The starting design is an antibody Fv, a pair of heavy and light variable domains, modelled against a bacterial multi-ubiquitin domain-containing protein.

Target sequence: MNDHKITILINQTPYHFEQDTLSPQNFRDAVHAPGEYEVWQILKSPDPEGQLPKDDLQVTSEVLIKSGQHYRVVPPGTFGGTDGV

Starting design: VH: DVQLQESGPGLVKPSQSLSLTCSVTGYLIYDGFFWNWIRQFPGNKLEWMGYIVQEIDINYNPSLKNRVSITRDTSKNQFFLKLNSVTAEDTARYYCTRLEDDKEYWGQGTLVTVSA VL: DIVMTQSQKFMSTSVGDRVSITCKASQNLHGSLAWYQQKPGQSPKLLIYSVSNRYTGVPDRFTGSGSGTDFTLTINNMKSEDLADYFCQQSLQTRMTFGAGTKLELK

A model of the two together, with the target as the first chain:
């Protein structure tokens, strides 16, 4: 019974949390990533009508989460500075 | 343009199951994540029934007490609602939605009446 | 469960008025609050997300405000096409919940 969980996507996989605040380390731990991995919130949508002109945001301190958000946990430099182009 | 359209029988007898289809155009459901069913009762109360994220995470409103199942068929670009053991209290307008972050898409809704 | 309360079920108004609809949550939403408009025979339409952000295509006469547990949708310069039901909705938790709605009617 998962009626009190917040569900977010981390690296396109759903994760459930009972709390509404996560640290960058909480994200890394969820996907078993090394401590040097960066955490990013994905704000660009792949669908044509839902996309807003927002840049993805790096998560460097505790953040409030809500159900439906998308995050990536990636090696350093994937998004850094110039969006990892 | 993303469009969702509900379909299914408008009249269901008590104790039977109601089955609805959401057909999606303008977006592949394989690429989307949170596919929901929401219903609206006479008197306007809205109730979230559940979602499916791909086939790996399915979450239901516990108030529905295991009567609900949600599935999808990506080859038809459709997802489905089944509600078992219906009563008159299940009479409502049923909506399919795609719920993501700060974006939502709703179908037009389909009225399902449960009566003898 | 997070209970969403809209204390006014009906509100009488006139074209040109400023209308404020309130919503109270049973716990802090941390900004995860949306407003929907619904006209007869139509699906709910998203107006405001994250308390105060207007969804694409929503006129600027619709504004959202509030924080924590107390939220307000304001319609400036009420127009006849704004006569509808209005619902608040929390999107913090997976089991999303809605207020019971406030119906705007002409005086």
């Amino acid at each position: 019974m998962n009626d009190h969980k917040i569900t977010i996507l981390i690296n396109q996989t759903p994760y459930h949390f009972e709390q509404d605040t996560l640290s960058p380390q909480n994200f890394r731990d969820a996907v078993h990533a090394p401590g040097e991995y960066e955490v990013w919130q994905i704000l660009k949508s792949p669908d044509p009508e839902g996309q807003l002109p927002k840049d993805d945001l790096q998560v460097t301190s505790e953040v409030l989460i809500k159900s439906g958000q998308h995050y990536r946990v990636v090696p350093p430099g994937t998004f850094g500075g110039t969006d990892g182009v | 343009d993303v469009q969702l359209q509900e379909s299914g029988p408008g009249l269901v007898k008590p104790s039977q199951s109601l089955s609805l289809t959401c057909s999606v155009t303008g977006y592949l459901i394989y690429d989307g994540f949170f596919w929901n069913w929401i219903r609206q009762f006479p008197g306007n109360k809205l109730e979230w029934m559940g979602y499916i994220v791909q086939e790996i995470d399915i979450n239901y409103n516990p108030s529905l007490k295991n009567r609900v199942s949600i599935t999808r068929d990506t080859s038809k670009n459709q997802f489905f609602l089944k509600l078992n053991s219906v009563t008159a209290e299940d009479t409502a307008r049923y909506y399919c939605t795609r719920l993501e972050d700060d974006k939502e898409y709703w179908g037009q809704g389909t009225l399902v009446t449960v009566s003898a | 469960d997070i209970v969403m309360t809209q204390s006014q079920k009906f509100m009488s108004t006139s074209v040109g008025d400023r209308v404020s609809i309130t919503c109270k949550a049973s716990q802090n939403l941390h900004g995860s609050l949306a407003w929907y408009q619904q006209k007869p025979g139509q699906s709910p339409k998203l107006l405001i997300y994250s308390v105060s952000n207007r969804y694409t295509g929503v006129p600027d006469r619709f504004t959202g405000s509030g924080s924590g547990t107390d939220f307000t949708l304001t319609i400036n310069n009420m127009k006849s096409e704004d006569l509808a039901d209005y619902f608040c909705q929390q999107s913090l938790q997976t089991r999303m919940t809605f207020g019971a709605g406030t119906k705007l009617e002409l005086k």

Numbering runs sequentially along each chain, and binder residues are marked heavy or light. Heavy CDR1 and CDR2 lie over the target strands carrying T7, L9, P14 and H16. Light CDR3 forms backbone hydrogen bonds with target K5 and S67, while heavy CDR3 makes salt bridges to target D47 and K54. All structures here are predictions, and every effect on binding is computed from them rather than measured. Each candidate is compared with the reference, the best design so far.

## Candidate 1

Problem: What does heavy D57R+R98I with light S91Y+R95I do to the starting design?

Solution: The predicted effect is negative. In the reference, heavy D57 hydrogen-bonds to target H16 and heavy R98 pairs with target D47, while both light residues only graze the surface. The candidate has no reliable pose. Disrupting those polar pairs may matter, but no single replacement can be blamed.

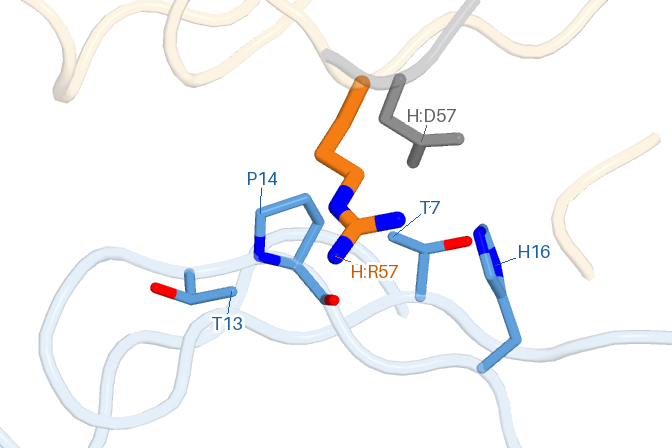
Heavy D57R overlaid on the reference pose near target P14 and H16, with the old side chain gray, the new one orange and target residues blue. Each close-up shows one of several predicted models, with close polar atoms joined by dashes; the discussion ignores those that don't recur across predictions.

## Candidate 2

Problem: How does heavy Y51D+D102F fare?

Solution: It scores below the reference. Heavy Y51 hydrogen-bonds to target T7, and heavy D102 forms a salt bridge with target K54. Aspartate lacks tyrosine's reach and phenylalanine has no charge, so both contacts may suffer, though the new pose is too uncertain to tell.

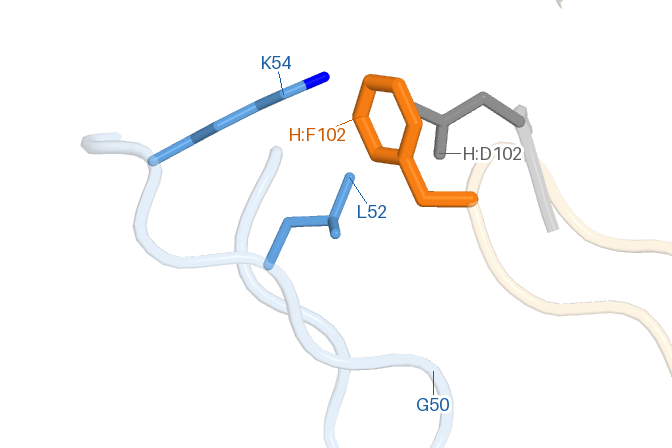
Heavy D102F placed on the reference pose, beside target G50, L52 and K54.

## Candidate 3

Problem: What about heavy D102N alone?

Solution: Predicted affinity is lower, and the binder cannot be placed with confidence. Asparagine keeps the size of this CDR3 aspartate but drops its charge, suggesting that the salt bridge to target K54 helps in this reference.

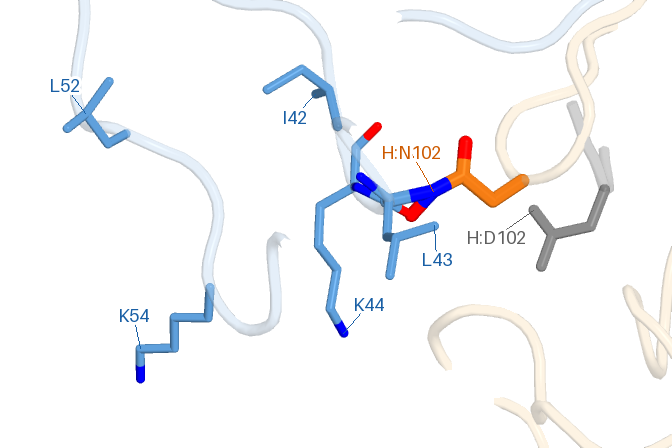
Heavy D102N with target I42, L43, K44, L52 and K54.

## Candidate 4

Problem: Does heavy D57L, in CDR2, help or hurt?

Solution: Its predicted effect is negative. The aspartate rests against target P14 and hydrogen-bonds to target H16. Leucine could offer packing but no side-chain hydrogen bond, which may explain why no dependable pose emerges.

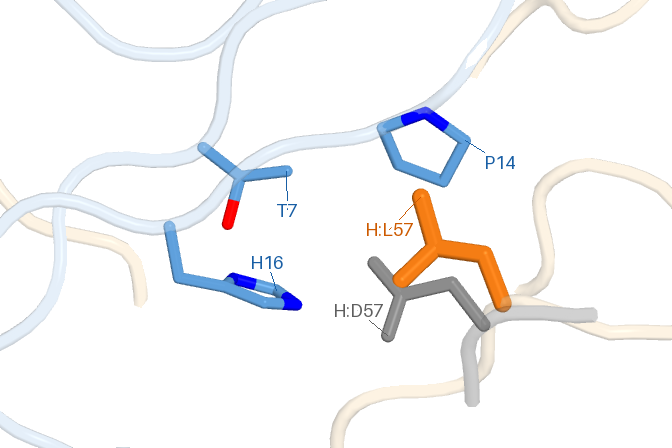
Heavy D57L superimposed on the reference pose, near target T7, P14 and H16.

## Candidate 5

Problem: What follows from exchanging rings with heavy F34Y+Y51H?

Solution: The candidate scores below the reference, with its pose unresolved. Heavy F34 sits against target T7, L9 and G68, where an added hydroxyl may fit poorly. The shorter histidine might also miss the hydrogen bond from heavy Y51 to target T7. The two effects cannot be separated.

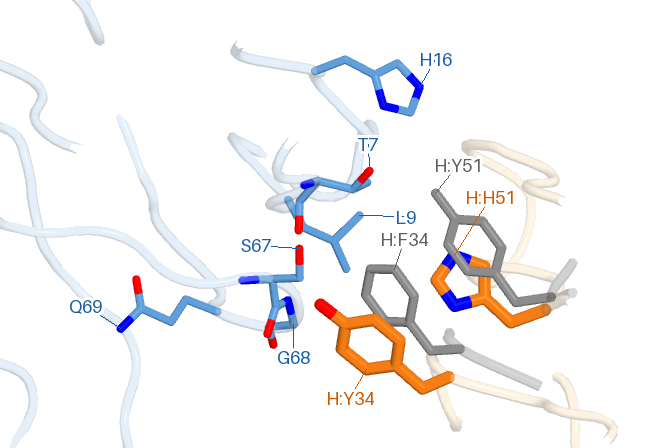
Heavy F34Y+Y51H overlaid on the reference pose, with target T7, L9, H16 and G68.

## Candidate 6

Problem: Where does heavy F33Y+N59D land?

Solution: It scores above the reference and takes its place. Heavy F33 lies against target H70, whereas the tyrosine only brushes target P46. Heavy N59 skims target N2, T7 and H16, and the aspartate finds no consistent partner here. These contacts do not explain the gain.

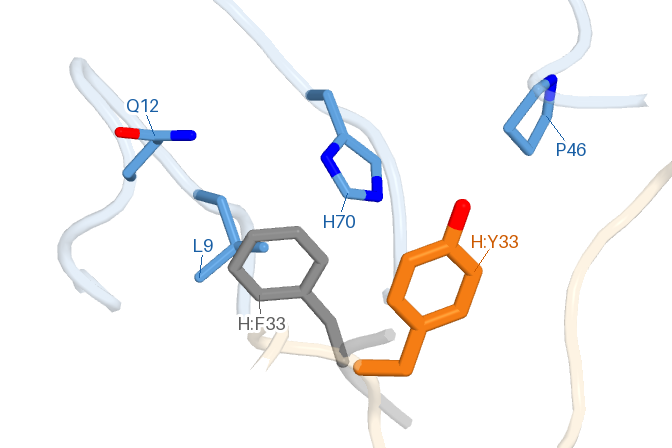
Heavy F33Y among target L9, Q12, P46 and H70.

## Candidate 7

Problem: What happens with light Q93Y, in CDR3?

Solution: Predicted affinity is much higher, and the replacement is carried forward. The glutamine leans on target K5; the tyrosine instead covers target H4 and I6, which plausibly suit a broad aromatic ring. Nearby, light R95 gains a salt bridge to target D3, the light D1 backbone hydrogen-bonds to that same residue, and light T94 settles against target K5. The whole loop may be better seated.

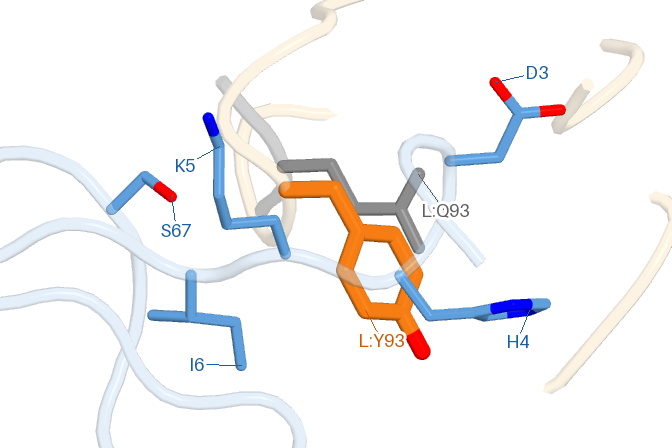
Light Q93Y beside target D3, H4, K5 and I6.

## Candidate 8

Problem: How does heavy D101P+D102N with light S91D+T94D compare?

Solution: The predicted effect is positive, and all four replacements join the reference. Light S91D turns a hydrogen bond with target K66 into a salt bridge. Light T94D adds a salt bridge to target K5 while keeping their backbone pairing and hydrogen bonds to target T7. Heavy D101P gives up its own bridge to target K66 and nestles against target K66, G68 and Q69. Heavy D102N, unfavorable alone earlier, now trades target S45 for L52.

Matching target lysines with light-chain acids is a plausible benefit, although no replacement is isolated.

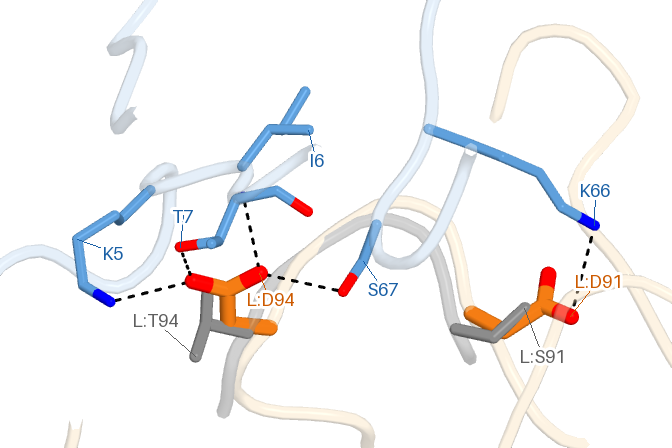
Light S91D+T94D with target K5, I6, T7, K66 and S67.

## Candidate 9

Problem: What if heavy Y105F and light Y93F each remove a hydroxyl?

Solution: The result scores far below the reference, and the pose shifts. Heavy F105 loses the tyrosine's hydrogen bond to target D47. Light F93 leaves target D3, H4 and I6 for I42, and heavy Y51 loses its bond to target T7. Either hydroxyl, or both, may help set the binder's orientation.

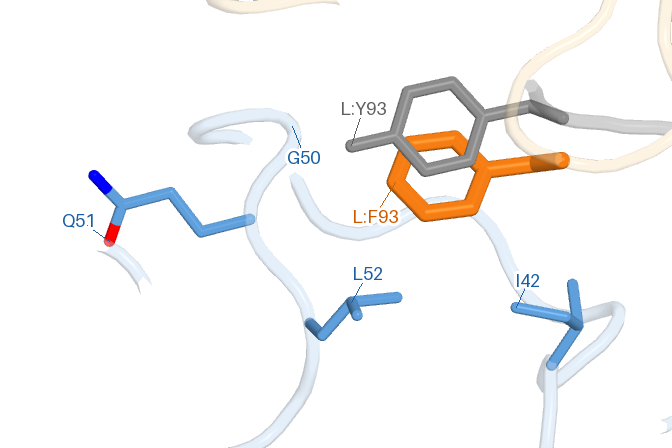
Light Y93F near target I42, G50, Q51 and L52, with the old binder laid onto the new pose.

## Candidate 10

Problem: What does another CDR3 acid, light L92D, bring?

Solution: Predicted affinity is much lower. The leucine presses against target I6 and K66 while its backbone pairs with that of target S67. Aspartate hardly reaches any of them, and heavy P101 loses touch with target Q69. Despite the nearby lysine, this spot appears to need nonpolar bulk.

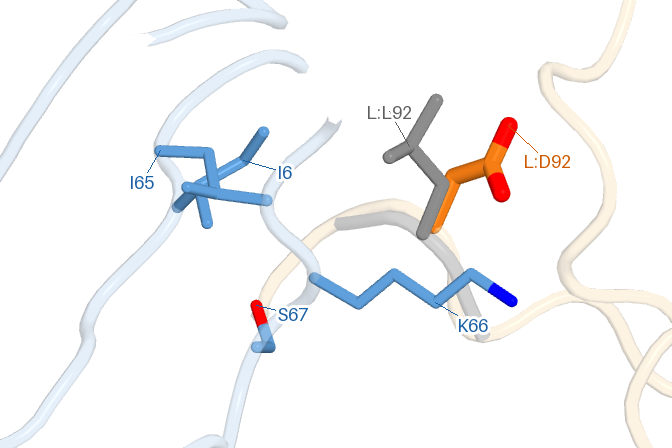
Light L92D beside target I6, I65, K66 and S67.

## Candidate 11

Problem: How do heavy Y51F and light Y55K fare together?

Solution: Predicted affinity is essentially unchanged, so the reference stays. Heavy F51 cannot make the tyrosine's hydrogen bonds to target K5 and T7, and light K55 gives up the packing against target Q51. The bond from heavy Y105 to target D47 also disappears. These contacts may be dispensable, or their loss may be offset as heavy D1 parts from the like-charged target E49.

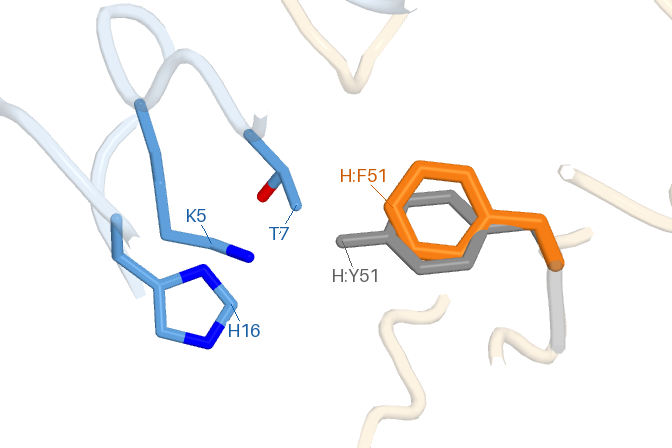
Heavy Y51F with target K5, T7 and H16.

## Candidate 12

Problem: What is the effect of heavy Y33N+E100G+Y105V with light S32D?

Solution: The predicted effect is strongly negative, with no trustworthy pose. In the reference, heavy Y33 and E100 only graze target H70, heavy Y105 bonds to target D47, and light S32 meets target K66. Losing two rings and adding a flexible glycine could unsettle the loops, but the cause remains open.

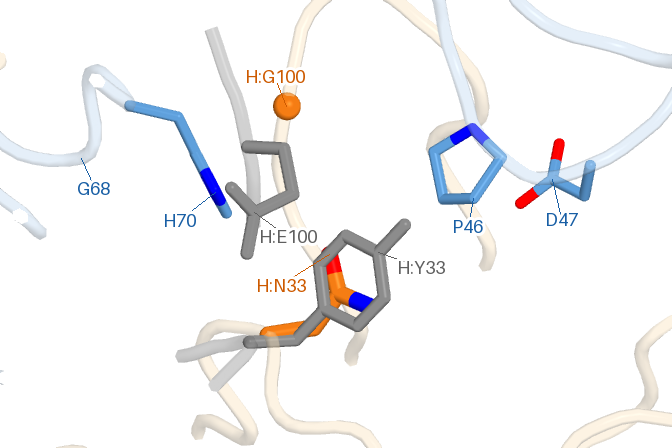
Heavy Y33N+E100G placed on the reference pose, near target P46, D47, G68 and H70.

## Candidate 13

Problem: Where does heavy Y51W+D57Y with light D91V+R95E stand?

Solution: It scores far below the reference, and its placement is uncertain. Larger side chains replace the heavy residues that bond to target K5, T7 and H16. Light D91V removes the charge paired with target K66, and light R95E puts an acid where arginine pairs with target D3. Crowding and mismatched charge could both contribute.

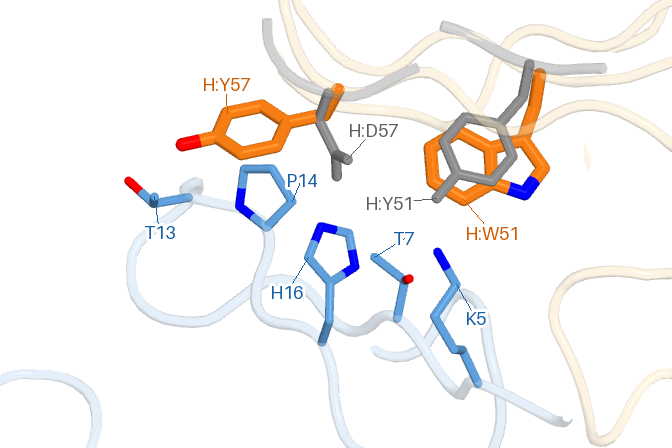
Heavy Y51W+D57Y with target K5, T7, P14 and H16.

## Candidate 14

Problem: How does the single CDR1 replacement heavy F34M turn out?

Solution: Predicted affinity is far lower, and no convincing pose is found. Methionine is still hydrophobic, but it is flexible and lacks the flat face that phenylalanine lays against target T7, L9 and G68. Shape therefore seems to matter at this patch.

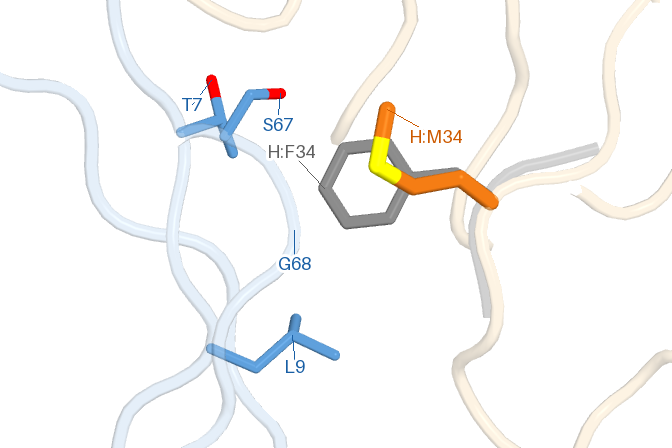
Heavy F34M superimposed on the reference pose, with target T7, L9, S67 and G68.

## Candidate 15

Problem: What comes of light R54Y+L92N?

Solution: The pair has a strongly negative predicted effect and leaves the pose undetermined. Light R54 bonds to target Q51 through its backbone, which tyrosine could in principle also do. Light L92N again puts a polar group where leucine meets target I6 and K66. That echoes candidate 10, though light R54Y may share the blame.

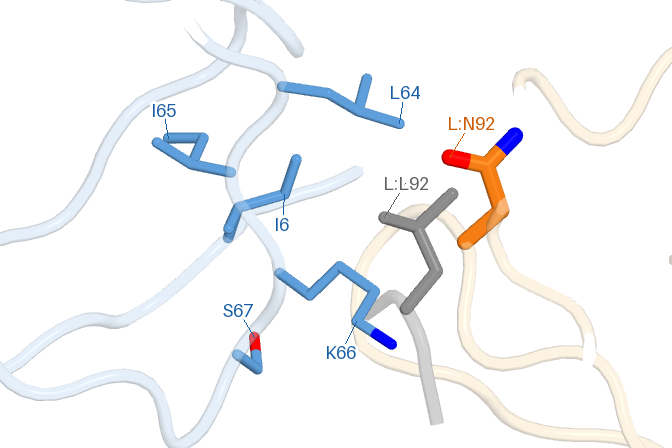
Light L92N among target I6, L64, K66 and S67.

## Candidate 16

Problem: Which way does light H30K, in CDR1, move the prediction?

Solution: The candidate scores below the reference. Histidine hydrogen-bonds to target D20 and lies against target D20 and L64. Lysine makes a salt bridge with that aspartate but loses the leucine contact. The new charge pair apparently does not make up for the ring's fit.

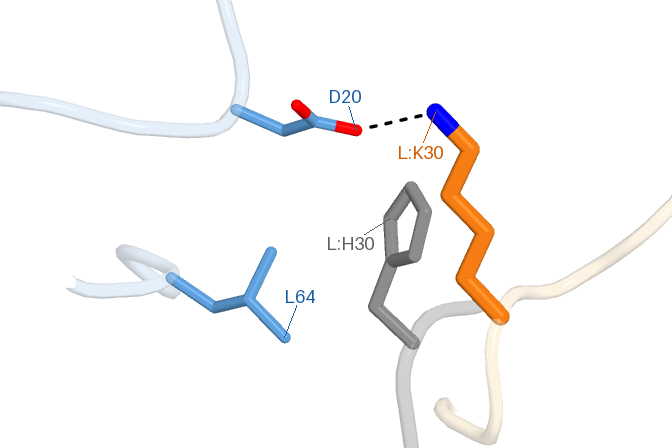
Light H30K beside target D20 and L64.

## Candidate 17

Problem: What do two aromatic replacements, heavy P101F and light R95W, produce?

Solution: Predicted affinity is much lower. Heavy F101 leaves the proline's site on target K66, G68 and Q69 for target L43, K44, S45 and H70. Light W95 still touches target D3 but cannot form the salt bridge. Heavy K103 also loses its bond to target S45. The added bulk seems a poor trade for compact packing and a charge pair.

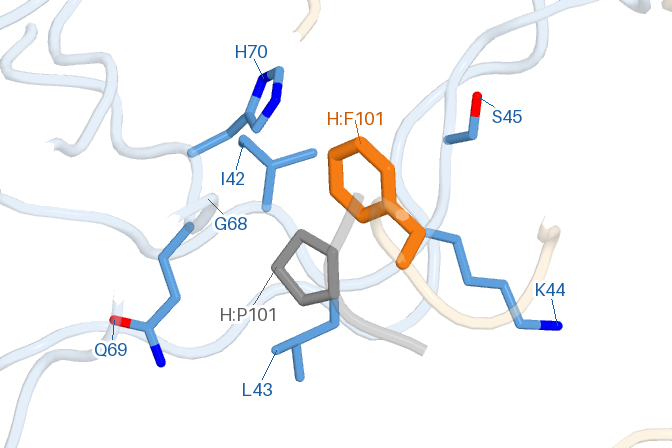
Heavy P101F with target L43, K44, S45, G68, Q69 and H70.

## The resulting design

Candidate 8 is the best overall and scores far above the start. It carries heavy F33Y+N59D+D101P+D102N and light S91D+Q93Y+T94D, and its interface is predicted with confidence.

Final design: VH: DVQLQESGPGLVKPSQSLSLTCSVTGYLIYDGYFWNWIRQFPGNKLEWMGYIVQEIDIDYNPSLKNRVSITRDTSKNQFFLKLNSVTAEDTARYYCTRLEPNKEYWGQGTLVTVSA VL: DIVMTQSQKFMSTSVGDRVSITCKASQNLHGSLAWYQQKPGQSPKLLIYSVSNRYTGVPDRFTGSGSGTDFTLTINNMKSEDLADYFCQQDLYDRMTFGAGTKLELK

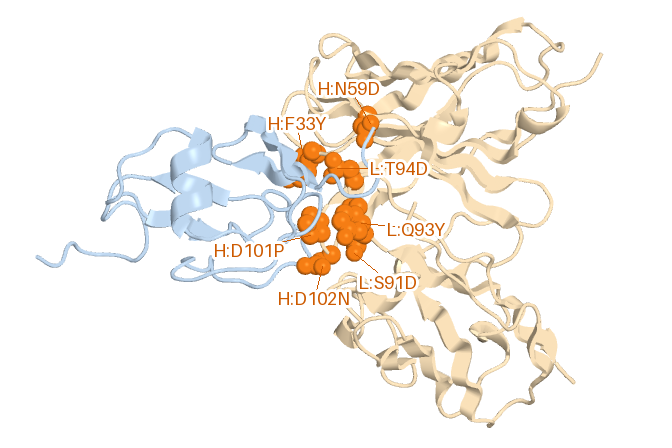
The whole final complex, with the target pale blue, the binder pale orange and side chains that differ from the start as orange spheres.

## What this target wants

The predictions favor a light CDR3 that pairs its backbone with target K5 and S67 and combines packing with complementary charge. The clearest evidence supports a nonpolar leucine at light 92 and a tyrosine at light 93, both against target I6. Around them, light D91, D94 and R95 pair with target K66, K5 and D3, respectively, and heavy D59 also reaches target K5 in the final model. Support for these charges, and for compact heavy P101, comes only from combined replacements.

Elsewhere, the predictions favor the flat ring of heavy F34 over target T7, L9 and G68, a small hydrogen-bonding acid at heavy 57 facing target H16, and a histidine at light 30 spanning target D20 and L64. The hydroxyl of heavy Y51 appears more negotiable.

They disfavor small polar residues at light 92, a flexible chain at heavy 34, and removing the hydroxyls of light Y93 and heavy Y105 together. Added charge looks most promising where it preserves the existing packing and backbone bonds.